Client: What stands out on this target, the small ribosomal subunit protein uS17 from Bifidobacterium adolescentis, is its only phenylalanine, set among charged residues near the N-terminus. An antibody Fv is modelled against that region. Here are both sequences.

Target, uS17: MAEERNFRKVRRGYVVSDKMDKTISVELEQRSTHPLYGKVVRSTRTVKVHDEHNEAHIGDLVSIMETRPLSKTKRWRLDSIIERAK

Starting antibody, heavy-chain then light-chain: VH: QVQLQETGGGLVQPGGSMKISCVTSGFTFSTYSMSWVRQSPGKGLEWVAEIKDKYDGYTTYYAPSVKGRFTVSRDDSQNMVYLQMNNLRAEDTGIYYCAQQRNYDYALQYWGQGTTVTVSS VL: DIVLTQTPLTLPVSPGQRATISCRASQSVVKDGMILLNWYQQKPGQPPKLLVHADFTLASGVPARFSGSGSGTDFTLTIHPVEPEDFATYYCQQSFAIVLTFGGGTKLEIK

Predicted structure:
């Protein structure tokens, strides 16, 4: 069989902080199943995202992609800006 | 708007060398992998080489038909990708396209207009 | 290398009709449920243009009359209804392997 390509996780979320150089914070929605009743539960978490050229700003809807660790807490990078804030 | 433009093609003798270039604009070049794809009447479309972005360490991949003879490189400060082609053969003749590669699924999202390389004695 | 075999080589259709183009892969191009089979359109004198990428997703700006389908090793691009601007050559391409490969092409011609 031919040697396969590796694939990365991609997520979408809103930028909630853009104060740091080359780093944004992006809020991600997570879905899980309630352990007792099996219904879908939604929660959020914030991840640090590398933004090499400081392109994204608070309120932007962005696509982010898993990357090799850039720091202890930064394991995501900006993929694209889907929609600019109004 | 995304733009890609290849240059540097022309006529070269078998065994010769040639370097072709691609200048890009309209996207954040440093965060995308780039590929070279060639097209000829005899072999159709053939992916040739790929260079990852800096966050993937500029890793390169080559088609078996060119490995050891071709070298892909990039200059993120100038938004340029290059293909150095050595020990050229008649079967390397074709139109060479550069393309922006999608990061998620590796599909070739945007393509340049191509530059023609002719290997003939 | 993964070989992609397209049929037919030439497909005559009239505007308004349905066009169906097949691509068969020499091995599965599905990884963890993700379908890694892309489609491109190429008109004379132009580079290929991405139409469909992973999981049969239409590229930005591609009209809904284009659709991809299939599974495993057998894939189909469908154009319905065919419009005059759709007469072109269509290529499949797999992104499953490190070595990317293309099908031989299907030329959609006016009947």
């Amino acid at each position: 069989m031919a040697e396969e390509r590796n694939f990365r996780k991609v997520r979408r979320g809103y930028v909630v902080s853009d104060k740091m150089d080359k780093t944004i914070s992006v809020e991600l929605e997570q879905r899980s199943t309630h352990p007792l009743y099996g219904k879908v539960v939604r929660s959020t978490r914030t991840v640090k995202v590398h933004d090499e050229h400081n392109e994204a700003h608070i309120g932007d809807l962005v696509s982010i992609m898993e990357t090799r660790p850039l720091s202890k807490t930064k394991r995501w990078r900006l993929d694209s800006i889907i929609e600019r804030a109004k | 708007q995304v733009q890609l433009q290849e240059t540097g093609g022309g006529l070269v003798q078998p065994g010769g060398s040639m370097k072709i270039s691609c200048v890009t604009s309209g996207f954040t070049f440093s965060t995308y992998s780039m590929s070279w794809v060639r097209q000829s009447p005899g072999k159709g479309l053939e992916w040739v080489a790929e260079i990852k972005d800096k966050y993937d360490g500029y890793t390169t991949y080559y088609a078996p038909s060119v490995k050891g003879r071709f070298t892909v490189s990039r200059d993120d400060s100038q938004n340029m990708v290059y293909l150095q082609m050595n020990n050229l053969r008649a079967e390397d003749t074709g139109i060479y396209y550069c393309a922006q590669q999608r990061n998620y699924d590796y599909a070739l999202q945007y393509w340049g207009q191509g530059t023609t390389v002719t290997v003939s004695s | 290398d993964i070989v992609l075999t397209q049929t037919p080589l030439t497909l005559p259709v009239s505007p308004g009709q349905r066009a169906t183009i097949s691509c068969r892969a020499s091995q599965s191009v599905v990884k963890d449920g993700m379908i890694l089979l892309n489609w491109y359109q190429q008109k004379p004198g132009q580079p290929p243009k991405l139409l469909v990428h992973a999981d049969f997703t239409l590229a930005s700006g591609v009209p809904a009359r284009f659709s991809g389908s299939g599974s495993g090793t057998d894939f189909t691009l469908t154009i319905h209804p065919v419009e005059p601007e759709d007469f072109a050559t269509y290529y499949c391409q797999q992104s499953f392997a490190i070595v990317l490969t293309f099908g031989g092409g299907t030329k959609l011609e006016i009947k």

How does the antibody meet that phenylalanine, and where do the outcomes come from?

Consultant: The structures are predicted, and each binding outcome is derived from how the modelled interface scores, not from a measurement. Residues are numbered sequentially along each chain.

The phenylalanine is target F7. Heavy-chain Y106 packs against it, as do light-chain K31, M34 and L36. Around it, the target is rich in arginine: heavy-chain E50 forms a salt bridge with R5, D56 with R8 and R77, and D53 with R77. Heavy-chain Y55 covers H50, E52, L70 and R77. Light-chain F96, A97 and I98 bond to the target largely through their backbones.

Client: The first variant swaps heavy-chain K54→W, in the second binding loop, CDR-H2. How does it fare?

Consultant: It is predicted to be beneficial, and it becomes the incumbent. K54 forms a salt bridge with target E52. W54 gives that up, packs against H50 and L70, and adds a hydrogen bond from its own backbone to R68. Y55 loses its hydrogen bonds to H50 and E52. The likely reason is that a large aromatic side chain suits nonpolar L70 and the ring of H50.

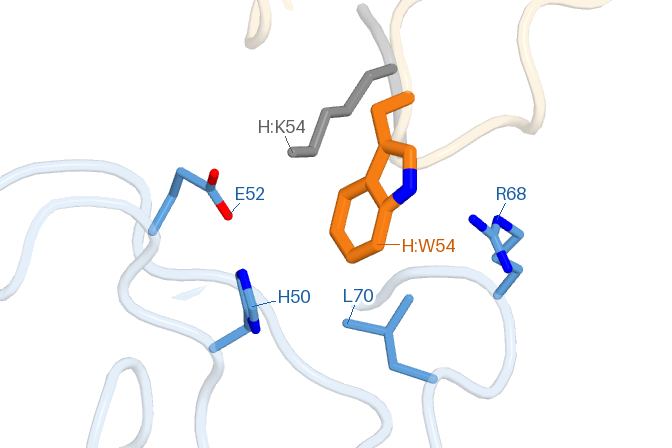
Close-up of heavy-chain K54→W, with the old side chain in gray, the new one in orange, and target residues H50, E52, R68 and L70 in blue. Dashes in these pictures mark polar contacts in a single prediction; the discussion ignores those that don't recur across predictions.

Client: Next come two heavy-chain swaps together: T31→S in CDR-H1 and Y104→R in CDR-H3. What happens?

Consultant: Predicted affinity increases, and both swaps are carried forward. S31 keeps the backbone hydrogen bond to target R77 that T31 makes. Y104 packs on V10 and M65; R104 still packs on V10, and it gains a hydrogen bond to S63 and a salt bridge with D79. The new charge pairing probably helps, though the two swaps are not tested apart.

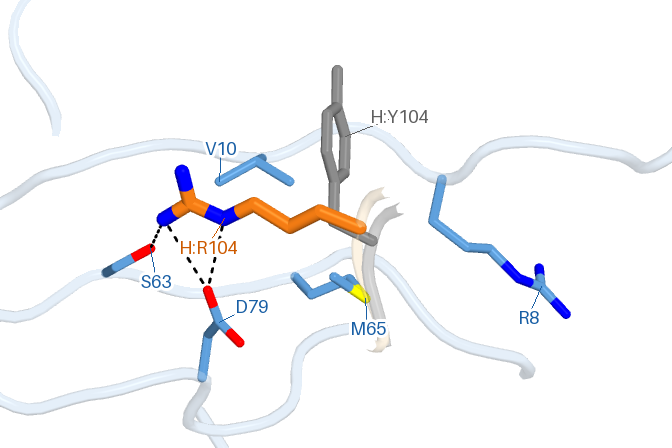
Close-up of heavy-chain Y104→R with target residues R8, V10, S63, M65 and D79.

Client: Another pair: heavy-chain T28→Y in CDR-H1 and light-chain I35→T in CDR-L1. Where does this variant rank?

Consultant: It ranks higher than the incumbent and replaces it. T28 packs on target H53 and hydrogen-bonds to E55. Y28 loses that hydrogen bond but packs on both residues. Light-chain position 35 has no steady target contact before or after. The larger contact surface of tyrosine may explain the gain, but the contacts alone cannot rule out a contribution from I35→T.

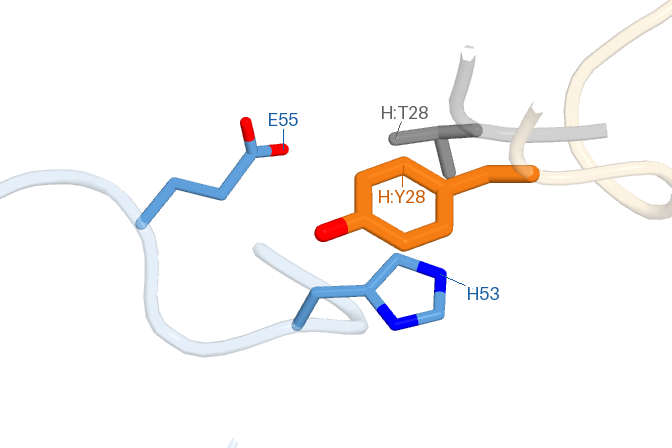
Close-up of heavy-chain T28→Y with target residues H53 and E55.

Client: Now a single swap, light-chain L36→I in CDR-L1. What is its effect?

Consultant: This one is predicted to be neutral, so L36 stays in the incumbent. Both side chains pack on target F7. Nearby, light-chain K31 loses its hydrogen bond to the backbone of R5. Leucine and isoleucine are similar in size and equally nonpolar, which plausibly makes them interchangeable against F7.

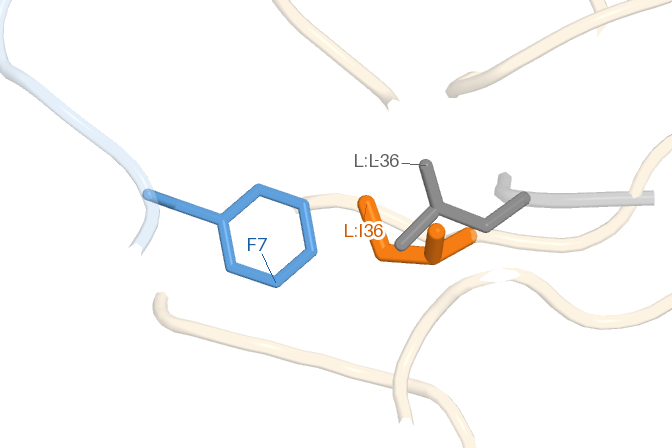
Close-up of light-chain L36→I with target residue F7.

Client: Two heavy-chain tyrosines change in the following variant: Y55→K in CDR-H2 and Y106→R in CDR-H3. How does predicted binding respond?

Consultant: It is much weaker, and the incumbent stands. Y55 packs on target H50, T67, L70 and R77, while Y106 packs on R5 and F7 and hydrogen-bonds to the backbone of N6. Neither replacement is placed reliably in the model, so its new contacts cannot be read. Adding two positive charges beside arginines is a plausible problem, but this variant cannot divide the blame.

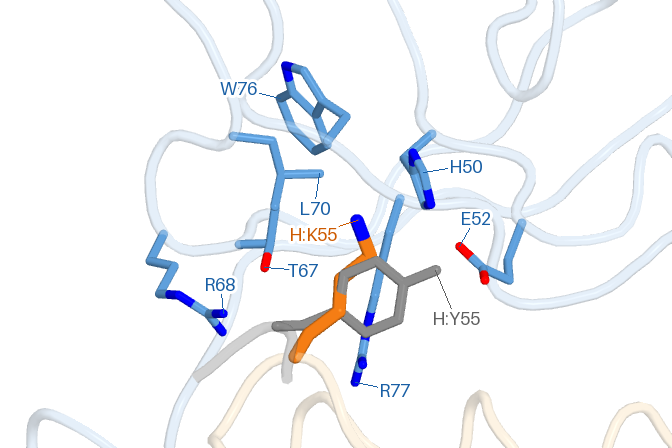
Close-up of heavy-chain Y55→K with target residues H50, E52, T67, R68, L70, W76 and R77.

Client: Then heavy-chain W54→Y in CDR-H2, paired with R104→K in CDR-H3. Is the change favorable?

Consultant: The pair is computed to be neither favorable nor unfavorable, and the incumbent keeps W54 and R104. Y54 retains the backbone hydrogen bond to target R68 and packs on R68 and L70, but no longer on H50. K104 keeps the salt bridge with D79 and packs on V10 and M65, without the hydrogen bond to S63. Both swaps preserve the chemical character of the side chain, aromatic in one case and positive in the other, which may be why little changes.

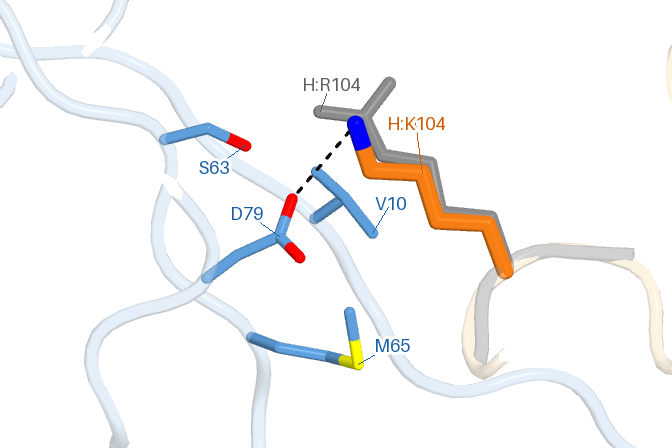
Close-up of heavy-chain R104→K with target residues V10, S63, M65 and D79.

Client: This variant joins heavy-chain S31→W in CDR-H1 with light-chain F96→N in CDR-L3. What is the verdict?

Consultant: Strongly deleterious, by prediction; neither swap is kept. S31 offers target R77 a backbone hydrogen bond. F96 packs on E4 and shares a backbone-to-backbone hydrogen bond with R5. The model gives no dependable position for W31 or N96. Asparagine is smaller and more polar than phenylalanine, so lost packing is a possible cause, but the contacts do not show which swap does the damage.

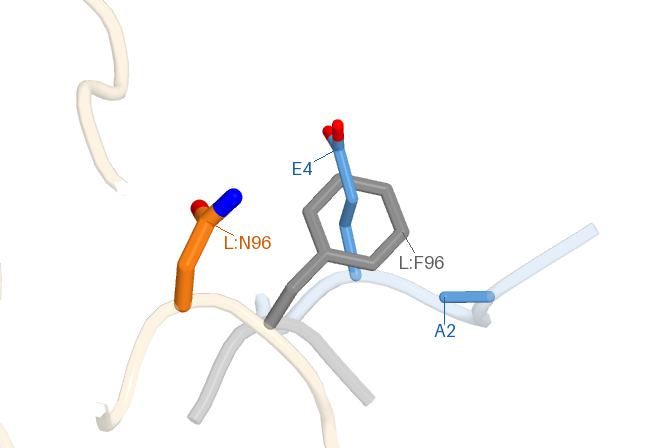
Close-up of light-chain F96→N with target residues A2 and E4.

Client: Two aspartates arrive together: heavy-chain G57→D in CDR-H2 and light-chain A97→D in CDR-L3. Where does that leave predicted affinity?

Consultant: It decreases sharply, and the incumbent is unchanged. G57 has only a marginal contact with target R68, whereas D57 packs on it and forms a salt bridge. D97 keeps the backbone hydrogen bond to R5 that A97 makes. Elsewhere on the light-chain, I2 loses its packing on A2, K31 its hydrogen bond to the backbone of R5, and F96 its packing on E4. Those losses hint at trouble around A97→D, perhaps from a new negative charge near E3 and E4, but the swaps are not separated.

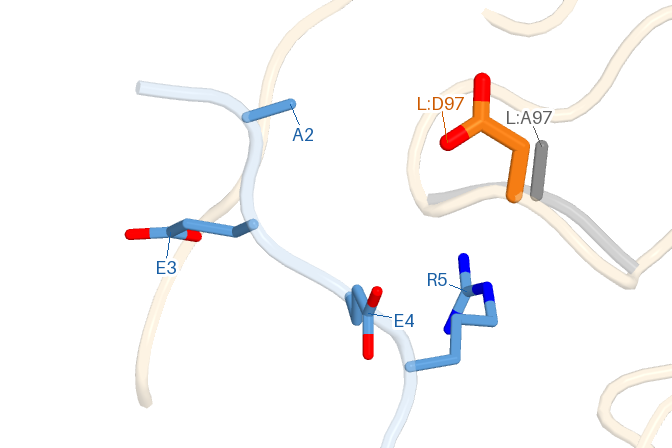
Close-up of light-chain A97→D with target residues A2, E3, E4 and R5.

Client: Consider two serines in heavy-chain CDR-H2: D53→S and G57→S. How do they do?

Consultant: Together they are predicted to be beneficial, and both enter the incumbent. D53 has a salt bridge with target R77; S53 has only a slight contact there. G57 has little contact with R68, while S57 hydrogen-bonds to it. That new polar contact may outweigh the lost salt bridge, although the pair gives no separate value for either swap.

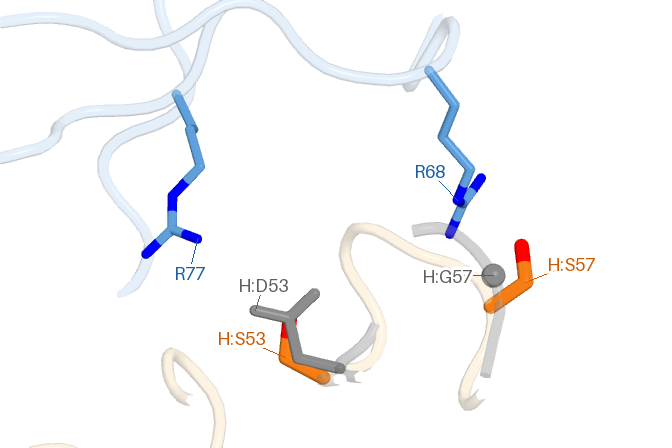
Close-up of heavy-chain D53→S and G57→S with target residues R68 and R77.

Client: Position 55 returns, as heavy-chain Y55→Q in CDR-H2, alongside light-chain A97→H in CDR-L3. Does the variant rank higher or lower?

Consultant: Far lower, so Y55 and A97 remain. Y55 packs on target H50, T67, L70 and R77. Q55 packs only on R77, adds a hydrogen bond to it, and keeps the backbone hydrogen bond to R68. H97 keeps its backbone hydrogen bond to R5 and packs on E4, but light-chain I2 and L100 lose their packing on A2 and R5. Replacing an aromatic ring with a smaller polar side chain probably costs packing at 55, yet A97→H may share the blame.

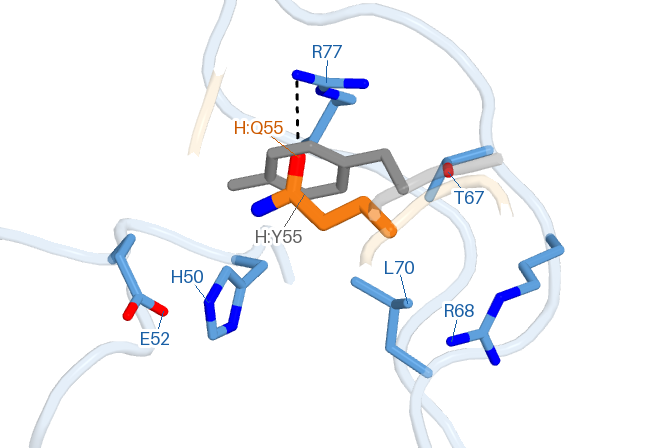
Close-up of heavy-chain Y55→Q with target residues H50, E52, T67, R68, L70 and R77.

Client: Two more heavy-chain CDR-H2 swaps come as a pair, E50→D and S57→L. What do they do?

Consultant: Their combined effect is predicted to be neutral, and the incumbent holds. D50 preserves the salt bridge with target R5. L57 packs on R68 instead of hydrogen-bonding to it. R104 loses its contacts with S63 and D79, with no evident penalty overall. Keeping the negative charge opposite R5 is a reasonable explanation for the tolerance at 50.

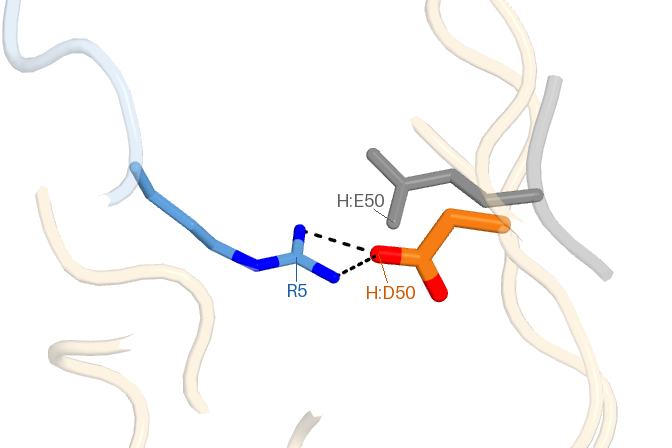
Close-up of heavy-chain E50→D with target residue R5.

Client: Next, heavy-chain S31→Y in CDR-H1 goes with Y106→I in CDR-H3. Stronger or weaker?

Consultant: Neither: predicted binding is essentially unchanged, and the incumbent stays. Y31 keeps the backbone hydrogen bond to target R77, packs on H53 and hydrogen-bonds to E55. I106 still packs on R5 and F7 but loses the hydrogen bond to the backbone of N6. A nonpolar side chain can apparently stand in for tyrosine against F7, unless gains at 31 are hiding a cost.

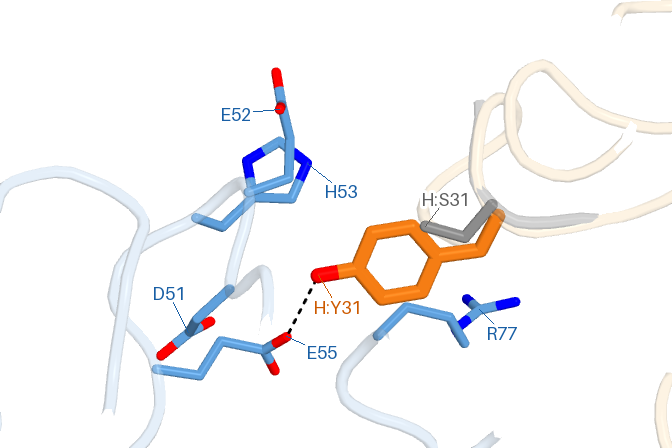
Close-up of heavy-chain S31→Y with target residues D51, E52, H53, E55 and R77.

Client: Heavy-chain R104→K, in CDR-H3, is now tried alone. What does it show?

Consultant: It is predicted to be neutral, so R104 remains. R104 packs on target V10 and M65, hydrogen-bonds to S63 and forms a salt bridge with D79. K104 keeps everything except the hydrogen bond to S63. The shared positive charge probably matters more here than that one bond.

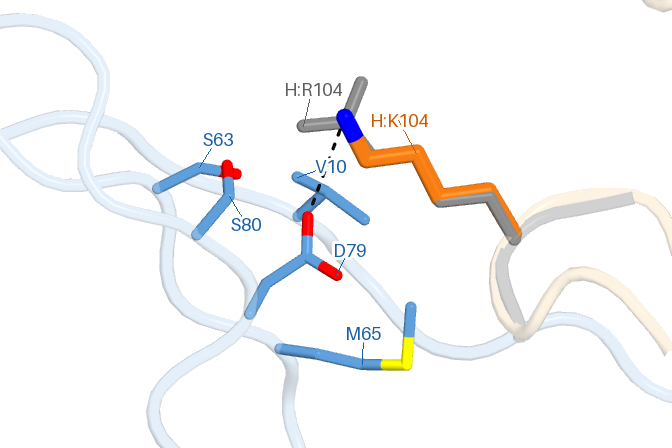
Close-up of heavy-chain R104→K with target residues V10, S63, M65, D79 and S80.

Client: Heavy-chain D56→W in CDR-H2 is combined with light-chain L100→Q in CDR-L3. How does this rank?

Consultant: Lower, by a plain margin, and neither swap is adopted. D56 forms a salt bridge with target R8; W56 instead packs on R8, T67 and R68. Q100 still packs on R5, as L100 does. Y106 also loses its hydrogen bond to the backbone of N6. Removing a negative charge from an arginine-rich patch is a likely cost, though L100→Q is not excluded as a contributor.

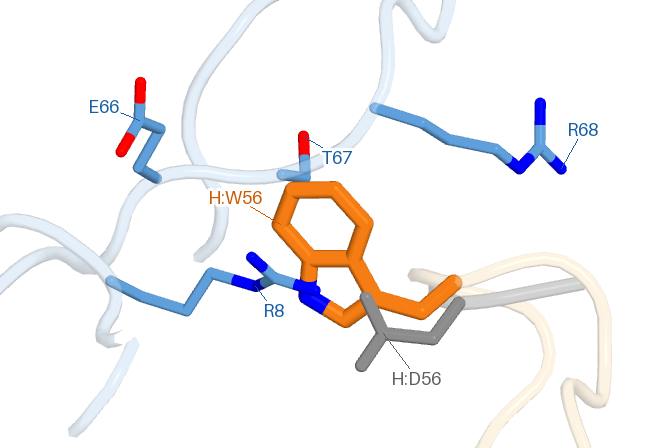
Close-up of heavy-chain D56→W with target residues R8, E66, T67 and R68.

Client: Heavy-chain Y106→R, in CDR-H3, appears by itself. What is its effect?

Consultant: On its own it is computed to be highly unfavorable, and Y106 stays. Y106 packs on target R5 and F7 and hydrogen-bonds to the backbone of N6. R106 packs on R5 alone, placing like charges close together. R104 also loses its contacts with S63, M65 and D79. Charge repulsion is the likely reason. This swap is therefore enough to produce a large predicted loss, while the share of Y55→K in the earlier pair remains unknown.

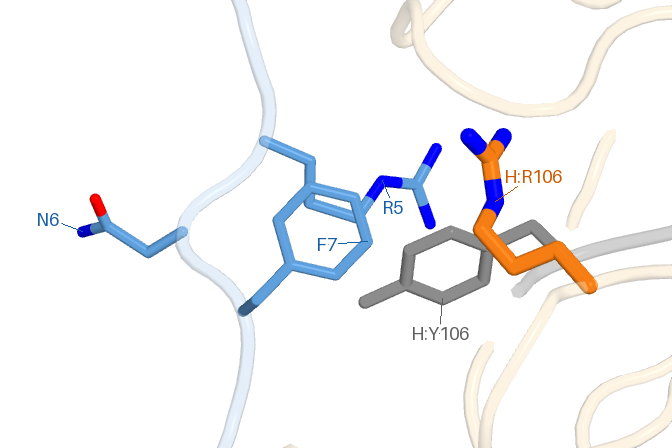
Close-up of heavy-chain Y106→R with target residues R5, N6 and F7.

Client: And light-chain Q27→E, in CDR-L1?

Consultant: No real change is predicted, so Q27 is retained. Both side chains pack on target M1, and E27 adds a hydrogen bond to the backbone of A2. The two are similar in size, and the added charge brings no evident benefit.

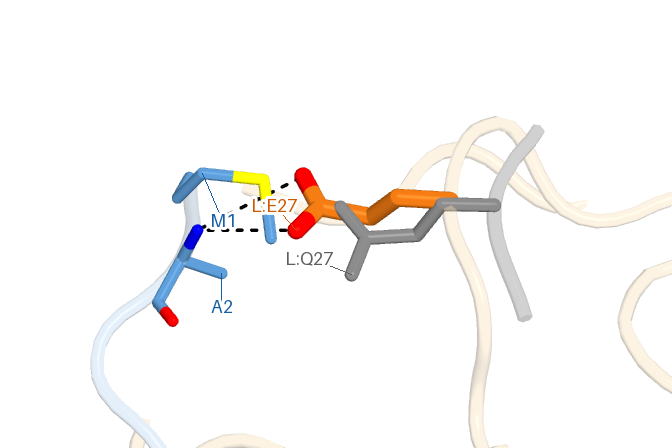
Close-up of light-chain Q27→E with target residues M1 and A2.

Client: Which design is the overall best?

Consultant: The incumbent set by the variant with D53→S and G57→S. Against the start it carries heavy-chain T28→Y, T31→S, D53→S, K54→W, G57→S and Y104→R, plus light-chain I35→T. Its predicted binding is far stronger than that of the starting design.

Final antibody, heavy-chain then light-chain: VH: QVQLQETGGGLVQPGGSMKISCVTSGFYFSSYSMSWVRQSPGKGLEWVAEIKSWYDSYTTYYAPSVKGRFTVSRDDSQNMVYLQMNNLRAEDTGIYYCAQQRNRDYALQYWGQGTTVTVSS VL: DIVLTQTPLTLPVSPGQRATISCRASQSVVKDGMTLLNWYQQKPGQPPKLLVHADFTLASGVPARFSGSGSGTDFTLTIHPVEPEDFATYYCQQSFAIVLTFGGGTKLEIK

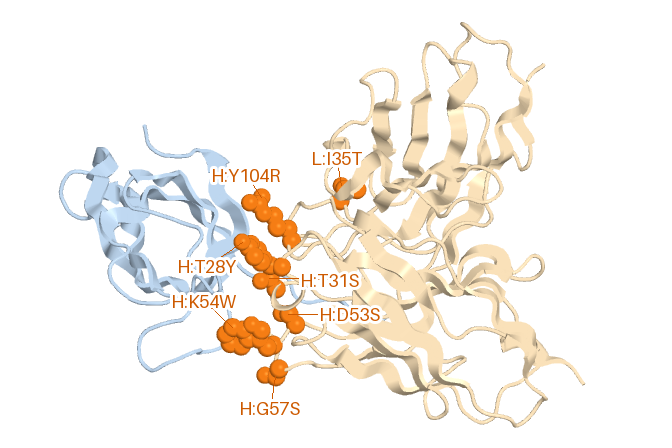
The whole final complex, with the target in pale blue, the binder in pale orange, and the side chains that differ from the start as orange spheres.

Client: What, then, does this target want from a binder?

Consultant: The predictions favor matching each patch with its own chemistry. Around F7, they favor nonpolar contact: leucine or isoleucine at light-chain 36, and tyrosine at heavy-chain 106, where isoleucine is tolerated in a pair. Arginine at 106, close to R5, is the clearest thing to avoid.

Opposite R5 and R8, negative charge fits: glutamate or aspartate at heavy-chain 50, and probably aspartate at 56. Not every acid is needed, since D53→S belongs to a beneficial pair. Near D79, heavy-chain 104 suits a positive side chain, arginine or lysine.

By H50 and L70, an aromatic suits heavy-chain 54, with tryptophan or tyrosine predicted to perform alike. Y55 is best left alone, although both of its replacements were tested in pairs. Tyrosine at 28 looks useful beside H53 and E55, with the same reservation. Position 57 accepts serine, and leucine in a pair.

On the light-chain, F96 and A97 deserve caution: every variant that changes them is predicted to bind much more weakly, but always with a second swap present.